Side-chain swaps in a nanobody designed against a bacterial DUF480 domain-containing protein

The target, a bacterial DUF480 domain-containing protein or one domain of it: KFAHRFCNTEFGNLQLTEQQRAIICLMLLRGPQTPGELRTRSNRLAEFNNVTEVESALNALISAEHVIKHPREPGKRESRYSHLFADPQSAI

The starting nanobody: QVQLVESGGGLVQAGGSLRLSCAASGRGFSLILMGWFRQAPGKERDIVAAIFWDGGPPYYADSVKGRFTISRDNAKNTVYLQMNSLKPEDTAVYYCNALYESYDGGRASISWGQGTQVTVSS

Co-folded model of the target and the binder:
């Protein structure tokens, strides 16, 4: 039986930017969020000049399998994104 | 499963200081980040400060920059929040949070503490 070392996981080998770290922190609080919501909430953690920078950070986190993009709902301008971390107590 | 225990809250006069502590315990885990979040009456829970275990700079909400300092003790898996120059607006329940990986593998997991009350009187 072989167990993965935590350093060989997606997180342990990823060099996160400050923008990506801010996104992770914001996503711990809430369920699915849009890039616009994340930008508005991020002014306490990191600088995003526009929502495109938020989307770039999200895409990097999607490639690292920490975030998933949900299909855009009919009539909505932006898709929502949520984290893939396990949360057995589903608090907030 | 990682359990978080907060301590250090209380009642303090405006201008005073408090130091919060949060210790993470469990079997076979490594921390990715720990942070402090707060919820004032009638408000949503919001981030205060966070620190990643890889040595990157701490993150602070604008409302606490220059007054609050987050730090960590890697040997104890403990995070601290030094809160100086407290204002009545800082009154809230403060929650510790951790993102961690278990050595058994699997997804990174989240844990929340039960919260500690901080009350700042005028």
């Amino acid at each position: 039986k072989f167990a993965h070392r935590f350093c060989n996981t997606e997180f342990g080998n990823l060099q996160l930017t400050e923008q990506q770290r801010a996104i992770i922190c914001l996503m711990l609080l809430r369920g699915p969020q849009t890039p616009g919501e994340l930008r508005t909430r991020s002014n306490r953690l990191a600088e995003f000049n526009n929502v495109t920078e938020v989307e770039s950070a999200l895409n990097a986190l999607i490639s690292a399998e920490h975030v998933i993009k949900h299909p855009r709902e009919p009539g909505k301008r932006e898709s929502r994104y949520s984290h893939l971390f396990a949360d057995p107590q589903s608090a907030i | 499963q990682v359990q978080l225990v907060e301590s250090g809250g209380g009642l303090v006069q405006a201008g005073g200081s408090l130091r919060l502590s949060c210790a993470a315990s469990g079997r076979g885990f490594s921390l990715i980040l720990m942070g402090w979040f707060r919820q004032a009456p009638g408000k949503e829970r919001d981030i205060v400060a966070a620190i990643f275990w890889d040595g990157g700079p701490p993150y602070y909400a604008d409302s606490v920059k220059g007054r609050f300092t987050i730090s960590r003790d890697n040997a104890k898996n403990t995070v601290y929040l030094q809160m100086n120059s407290l204002k009545p607006e800082d009154t809230a329940v403060y929650y510790c949070n951790a993102l961690y990986e278990s050595y058994d593998g699997g997804r990174a997991s989240i844990s929340w503490g039960q919260g500690t009350q901080v009350t700042v009187s005028s």

The site included a target helix running from about E18 to L29, the loop before it, a patch at R44 and L45, and the C-terminal stretch around F85. The nanobody met it with its CDR loops and part of its framework. Residues are numbered sequentially along each chain, without an antibody scheme. All structures and binding outcomes here were computed, and none was measured. Each step was compared with the parent sequence, meaning the best design up to that point.

The first step combined I32G in CDR1 with N97E in CDR3. Binder I32 had rested against target F11, while N97 only grazed target L28. The variant was a poorer predicted binder, and it had no reliable pose. Removing a hydrophobic side chain or placing a charge beside a leucine could each have been costly, and the pairing left the cause open.

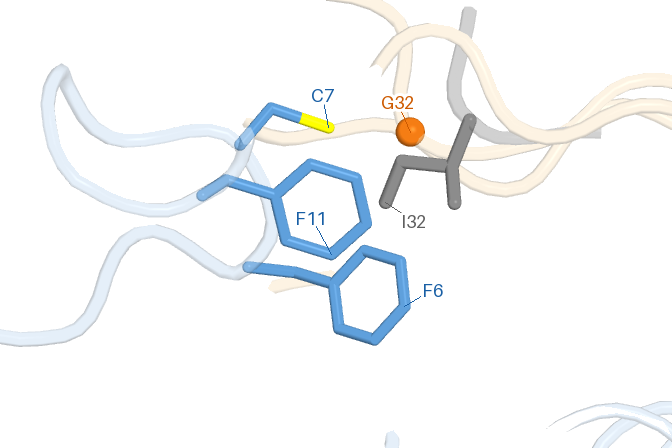
The I32G swap near target F6, C7 and F11, with the old side chain in gray, the new one in orange and target residues in blue. In every panel, a dashed line is a polar contact in that particular model; some don't hold up in repeat predictions, and the text doesn't count them.

Next came R107M in CDR3, where the arginine had hydrogen-bonded to the backbone of target L84. Computed binding went down sharply, and the nanobody could not be placed with confidence. Methionine is long and flexible but has no side-chain hydrogen-bond donor, so the loop probably lost an anchor.

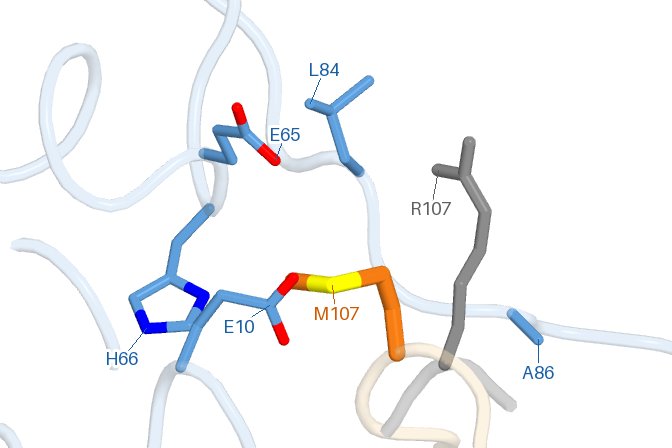
R107M, overlaid on the parent's pose, near target H66, L84 and A86.

Step 3 made the CDR3 swaps A108L and I110Y. Binder A108 had touched target F85, I110 had lain against L28, F85 and D87, and each had a main-chain hydrogen bond with A86. The pair was predicted to be tolerated, with no clear gain, so the parent stayed. L108 added target H66, Y110 added H83 and packing against A86, and binder S109 met P88. The backbone bonds survived, suggesting room for larger side chains here, although more contact brought no net benefit.

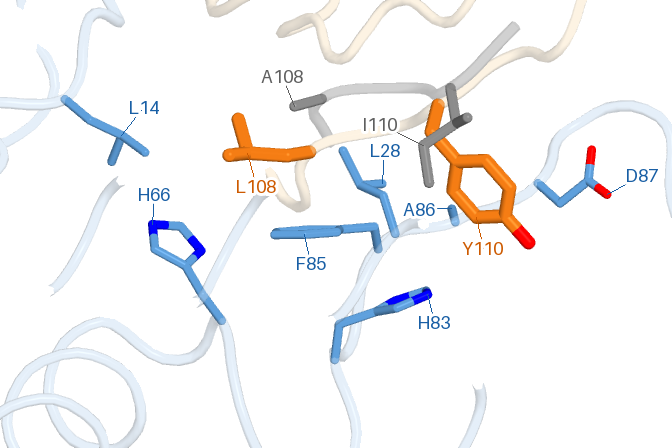
A108L and I110Y beside target L28, H66, H83, F85, A86 and D87.

G56R in CDR2 was then paired with Y103H in CDR3. The glycine had only brushed target R21, and the tyrosine had leaned on target F6. Together the swaps were expected to hurt badly, and no dependable pose emerged. An arginine beside R21 might have been repelled, but its effect could not be separated from that of the histidine.

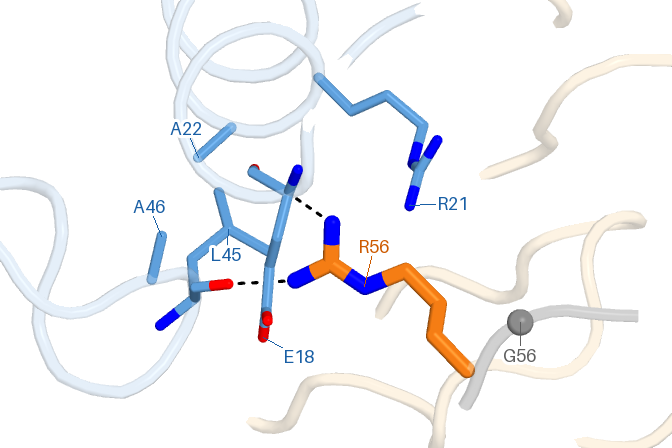
G56R near target E18, R21 and A22.

In step 5, L99H changed a CDR3 leucine that sat against target F11 and F85. This was predicted to be severely damaging and left the binding mode uncertain. A polar imidazole was probably a poor replacement for an aliphatic side chain among these phenylalanines.

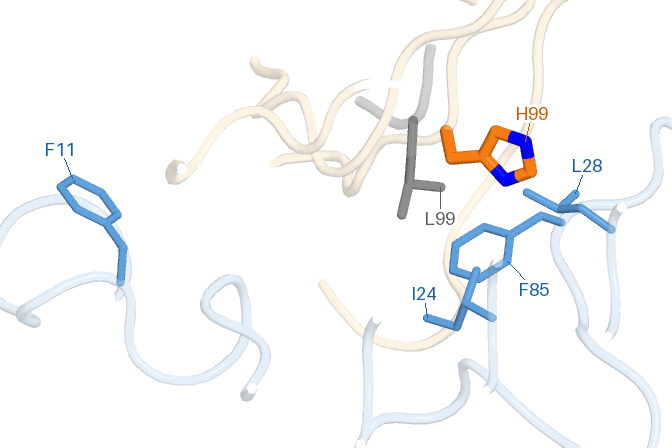
L99H among target F11, I24, L28 and F85.

Y103F removed the hydroxyl from the CDR3 tyrosine that touched target F6. Computed binding hardly moved, and the parent was retained. F103 had no persistent contact, and a backbone hydrogen bond between binder R45 and target R30 also disappeared. Neither interaction seemed essential.

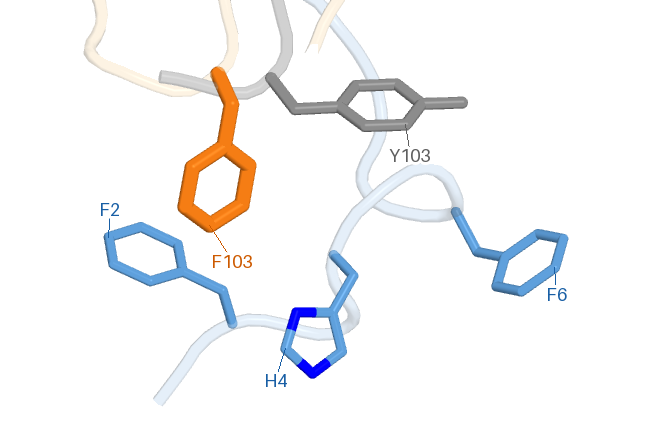
Y103F near target F2, H4 and F6.

Step 7 tried P57K in CDR2, where the proline had made only glancing contact with target E18. The variant was predicted to bind about as well as the parent and was not kept. K57 did form a salt bridge with E18. Such pairs often yield little at a protein surface, where water already solvates the charges well.

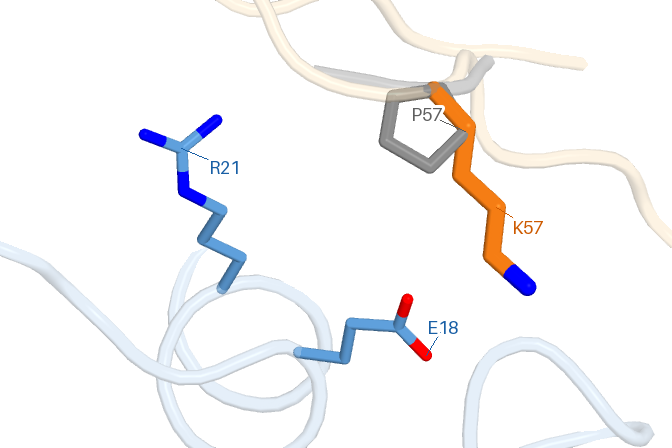
P57K beside target E18 and R21.

A108W returned to the CDR3 alanine that touched target F85 and bonded to the A86 backbone. This variant was predicted to bind more tightly and became the parent sequence. The tryptophan kept those interactions and reached target L14 and H66, while binder F52 picked up L16. The broad indole probably covered surface that alanine had left open, and did so more usefully than leucine had in the paired swap of step 3.

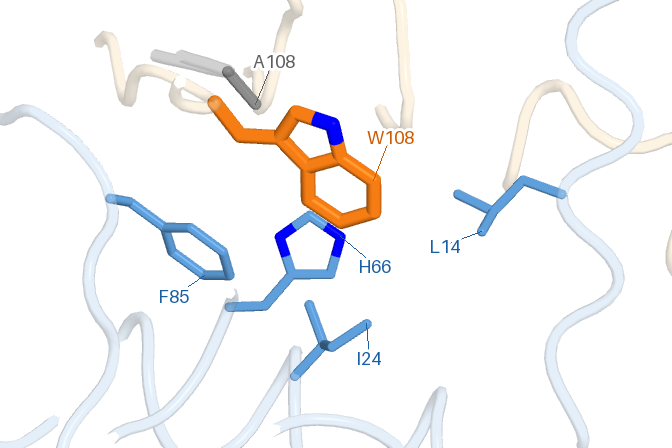
A108W among target L14, I24, H66 and F85.

On that background, G56I replaced the CDR2 glycine that lay at the fringe of target R21. Computed binding went up, and the swap was carried forward. I56 settled against R21, plausibly using the hydrocarbon part of the arginine as a packing surface. Binder F52 also traded target L16 for L14, and binder D54 gained a hydrogen bond to the L14 backbone, so some of the benefit may have been indirect.

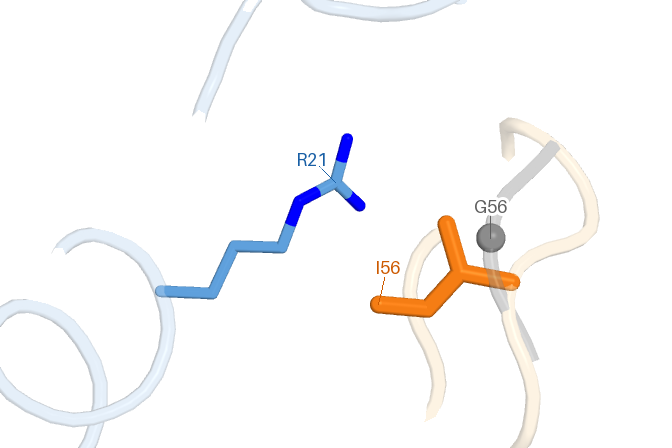
G56I next to target R21.

Step 10 introduced I32Y in CDR1, where the isoleucine now contacted target L14. The result was a much poorer predicted binder with no trustworthy pose. Tyrosine may have been too bulky for the space. Along with the less clear-cut glycine result, this suggested a preference for a medium-sized hydrophobic residue.

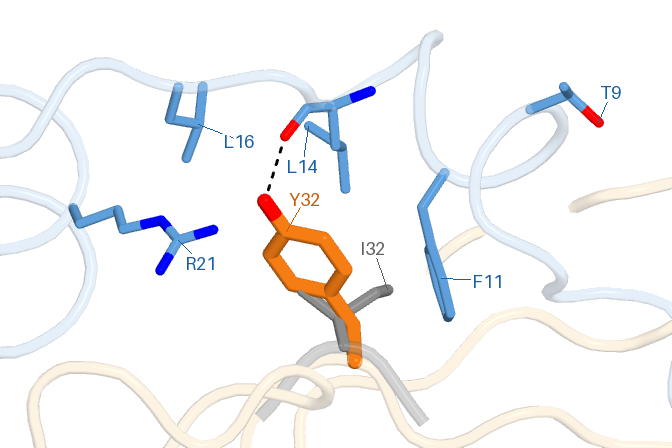
I32Y near target F11, L14, L16 and R21.

D54L in CDR2 and W108L in CDR3 followed together. Binder D54 had touched target N13 and L14, hydrogen-bonded to the L14 backbone and formed a salt bridge with R21. W108 had covered H66 and F85 and bonded to the A86 backbone. The variant was predicted to bind far more weakly, and its placement was unresolved. Since leucine at 108 had been tolerated in step 3, losing the aspartate's polar bonds was the stronger suspect, though giving up the tryptophan may have added to the cost.

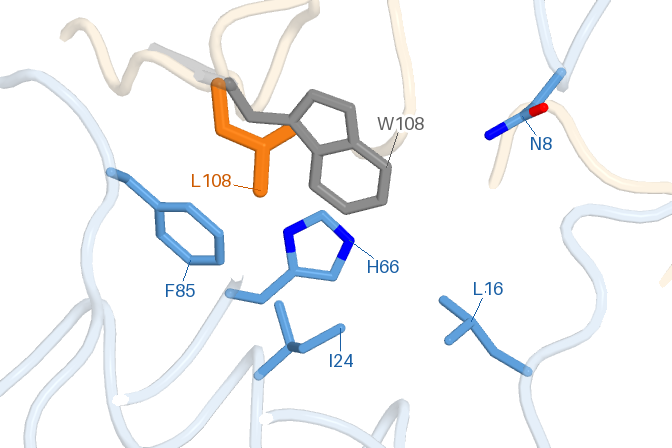
W108L, overlaid on the parent's pose, near target I24, H66 and F85.

Step 12 altered CDR1 with S30G and L33Y. The serine had touched target C7 and hydrogen-bonded to E10, and the leucine had met target L28. Computed binding fell steeply. G30 made no lasting contact, while Y33 touched C25 as well as L28. Binder F52 and D54 lost their packing and hydrogen bond, respectively, with L14, and binder R45 lost its backbone bond to R30. The larger ring may have disturbed its neighbours, but the missing serine could equally have mattered.

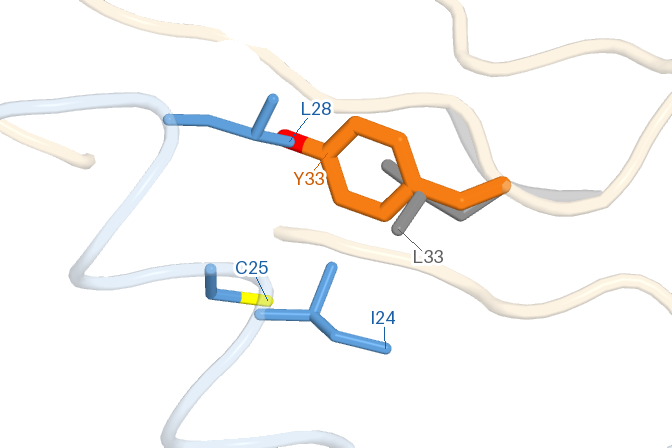
L33Y against target I24, C25 and L28.

The next step joined Y59M in CDR2 with S109T in CDR3. Binder Y59 had lain on target R21, A22 and L45 and hydrogen-bonded to the E18 backbone, while S109 had touched A86. The combination was predicted to be advantageous and became the new parent. M59 kept the packing without the hydrogen bond, T109 extended to P88, and binder Y103 met target A3. A flexible methionine may have fitted the helix better, or threonine's extra methyl may have suited the proline, but neither swap was tested alone.

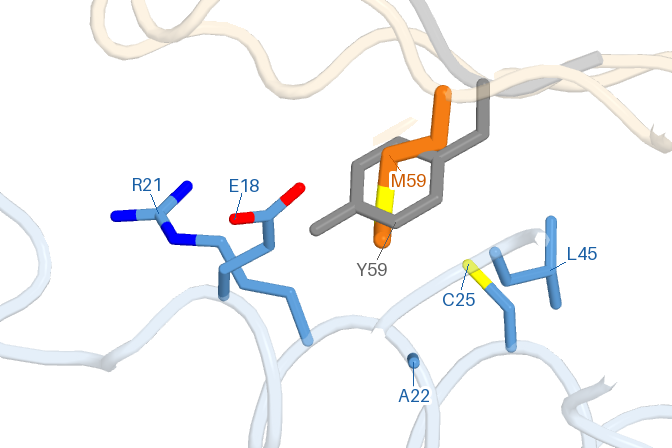
Y59M beside target E18, R21, A22 and L45.

T109M then lengthened the CDR3 residue lying against target A86 and P88. It was predicted to be tolerated but offered no advantage, so threonine stayed. M109 touched the same residues, and binder Y103 lost A3. The extra length apparently found nothing more to cover.

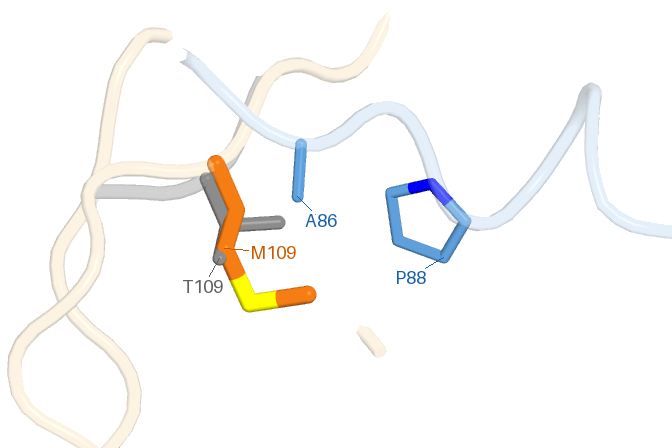
T109M beside target A86 and P88.

Step 15 combined D54R in CDR2 with E101W in CDR3. The aspartate still held target N13, L14 and R21, whereas E101 by now had no regular partner. The swaps were expected to hurt greatly, and they gave no convincing pose. Reversing the charge that faced R21 was a likely cause, although the tryptophan could also have clashed.

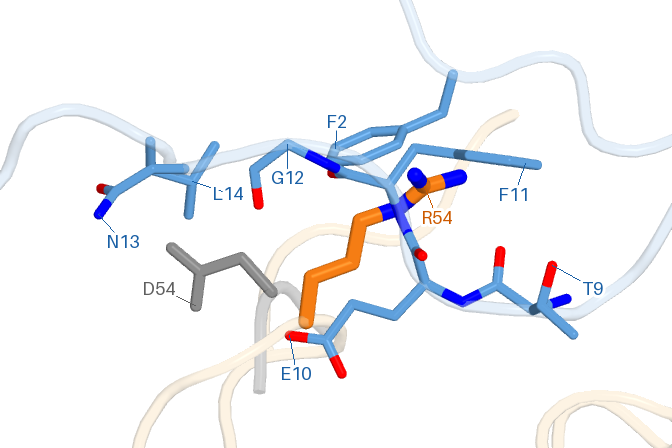
D54R, overlaid on the parent's pose, near target G12, N13 and L14.

F29L in CDR1 was next tried with D54W in CDR2. Binder F29 had no consistent contact with the target, and D54 had its bonds to L14 and R21. Computed binding dropped a long way, with no well-defined complex. Tryptophan could not replace the salt bridge, and F29L might separately have changed the shape of CDR1.

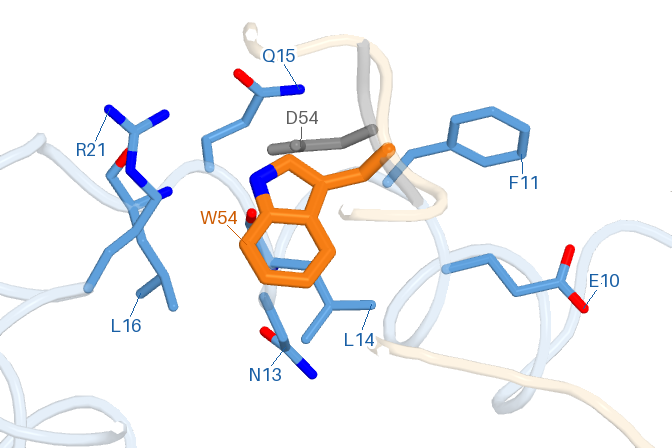
D54W near target N13, L14, L16 and R21.

In step 17, D54I alone replaced the aspartate bonded to target L14 and R21. The variant was a far poorer predicted binder. The pose shifted, I54 touched only L14, and binder I32 and Y103 lost their contacts with L14 and A3. This swap isolated the position and agreed with the leucine, arginine and tryptophan variants. The carboxylate probably fixed CDR2 in place by accepting a backbone hydrogen bond while pairing with R21.

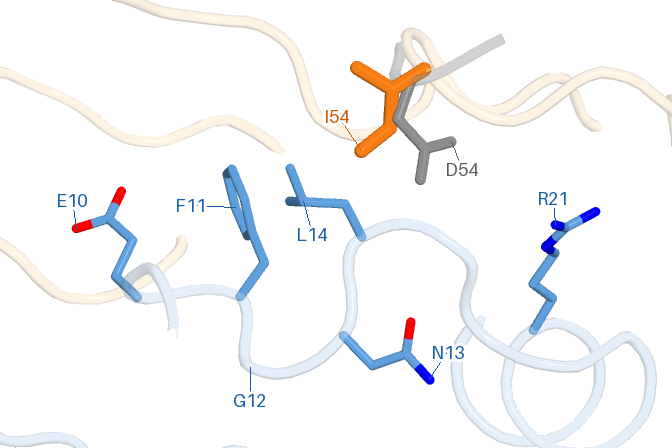
D54I near target N13, L14 and R21.

I110G removed the CDR3 side chain that lay against target L28, F85 and D87. The design was predicted to bind more weakly. G110 preserved the main-chain bond with A86 but lost the packing, and binder Y103 left A3. Since tyrosine had been tolerated here in step 3, the position seemed to need hydrophobic bulk more than an exact shape.

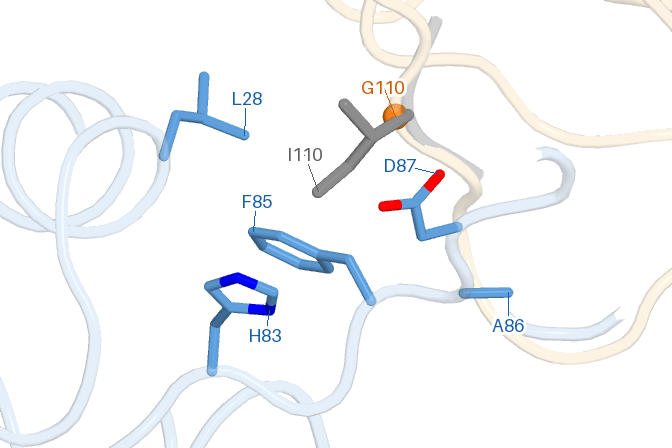
I110G near target L28, F85, A86 and D87.

Step 19 paired L99A with R107K in CDR3. The leucine had touched target F85, and the arginine had bonded to the L84 backbone. This was predicted to be heavily damaging. Neither new residue held a stable contact, binder D54 lost its hydrogen bond to L14, and Y103 lost A3. Positive charge alone did not preserve the L84 bond, perhaps because lysine lacks arginine's reach and geometry. Both positions had proved sensitive on their own, so either swap could have caused the drop.

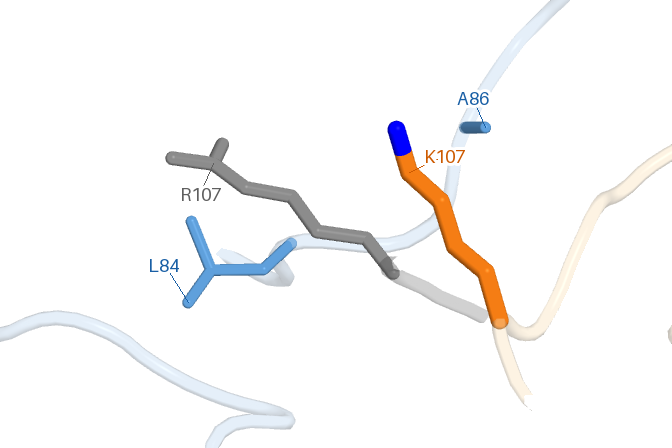
R107K beside target L84 and A86.

The best design overall came from step 13 and carried G56I, Y59M, A108W and S109T. It was a far better predicted binder than the starting nanobody, and its interface was modelled with confidence.

Its sequence: QVQLVESGGGLVQAGGSLRLSCAASGRGFSLILMGWFRQAPGKERDIVAAIFWDGIPPMYADSVKGRFTISRDNAKNTVYLQMNSLKPEDTAVYYCNALYESYDGGRWTISWGQGTQVTVSS

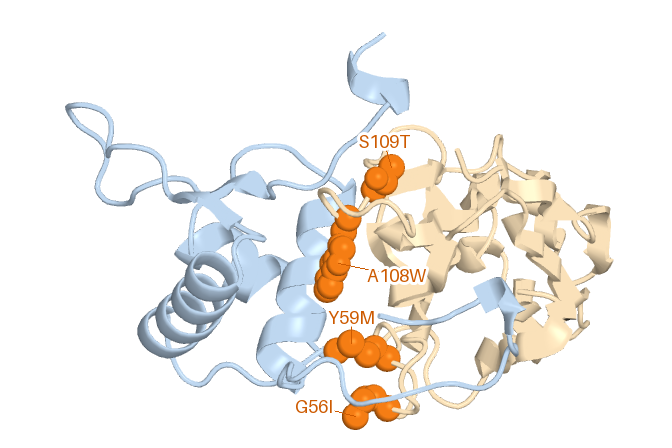
The final complex, with the target in pale blue, the binder in pale orange and side chains that differ from the start as orange spheres.

For this target, the predictions favored polar anchors set among well-fitted hydrophobic side chains. The anchors were binder D54, facing target R21 and the L14 backbone, and binder R107, bonded to the L84 backbone. Along the target's C-terminal stretch, binder 108 and 110 paired with the A86 backbone, and the preferred side chains were a large aromatic at 108, hydrophobic bulk at 110 and leucine at 99, all touching F85. Against the helix, the predictions favored isoleucine at 56 and, as a pair, methionine at 59 with threonine at 109 over by P88. Isoleucine remained the best choice tried at 32. Framework F37, R45 and I47 also covered target C25, L29 and L45, and E44 and D62 paired with target R30 and R44, but none of these was varied.

The predictions argued against replacing either anchor, putting histidine at 99 or tyrosine at 32, and stripping the side chain from 110. A new salt bridge from 57 or a longer side chain at 109 brought no computed gain.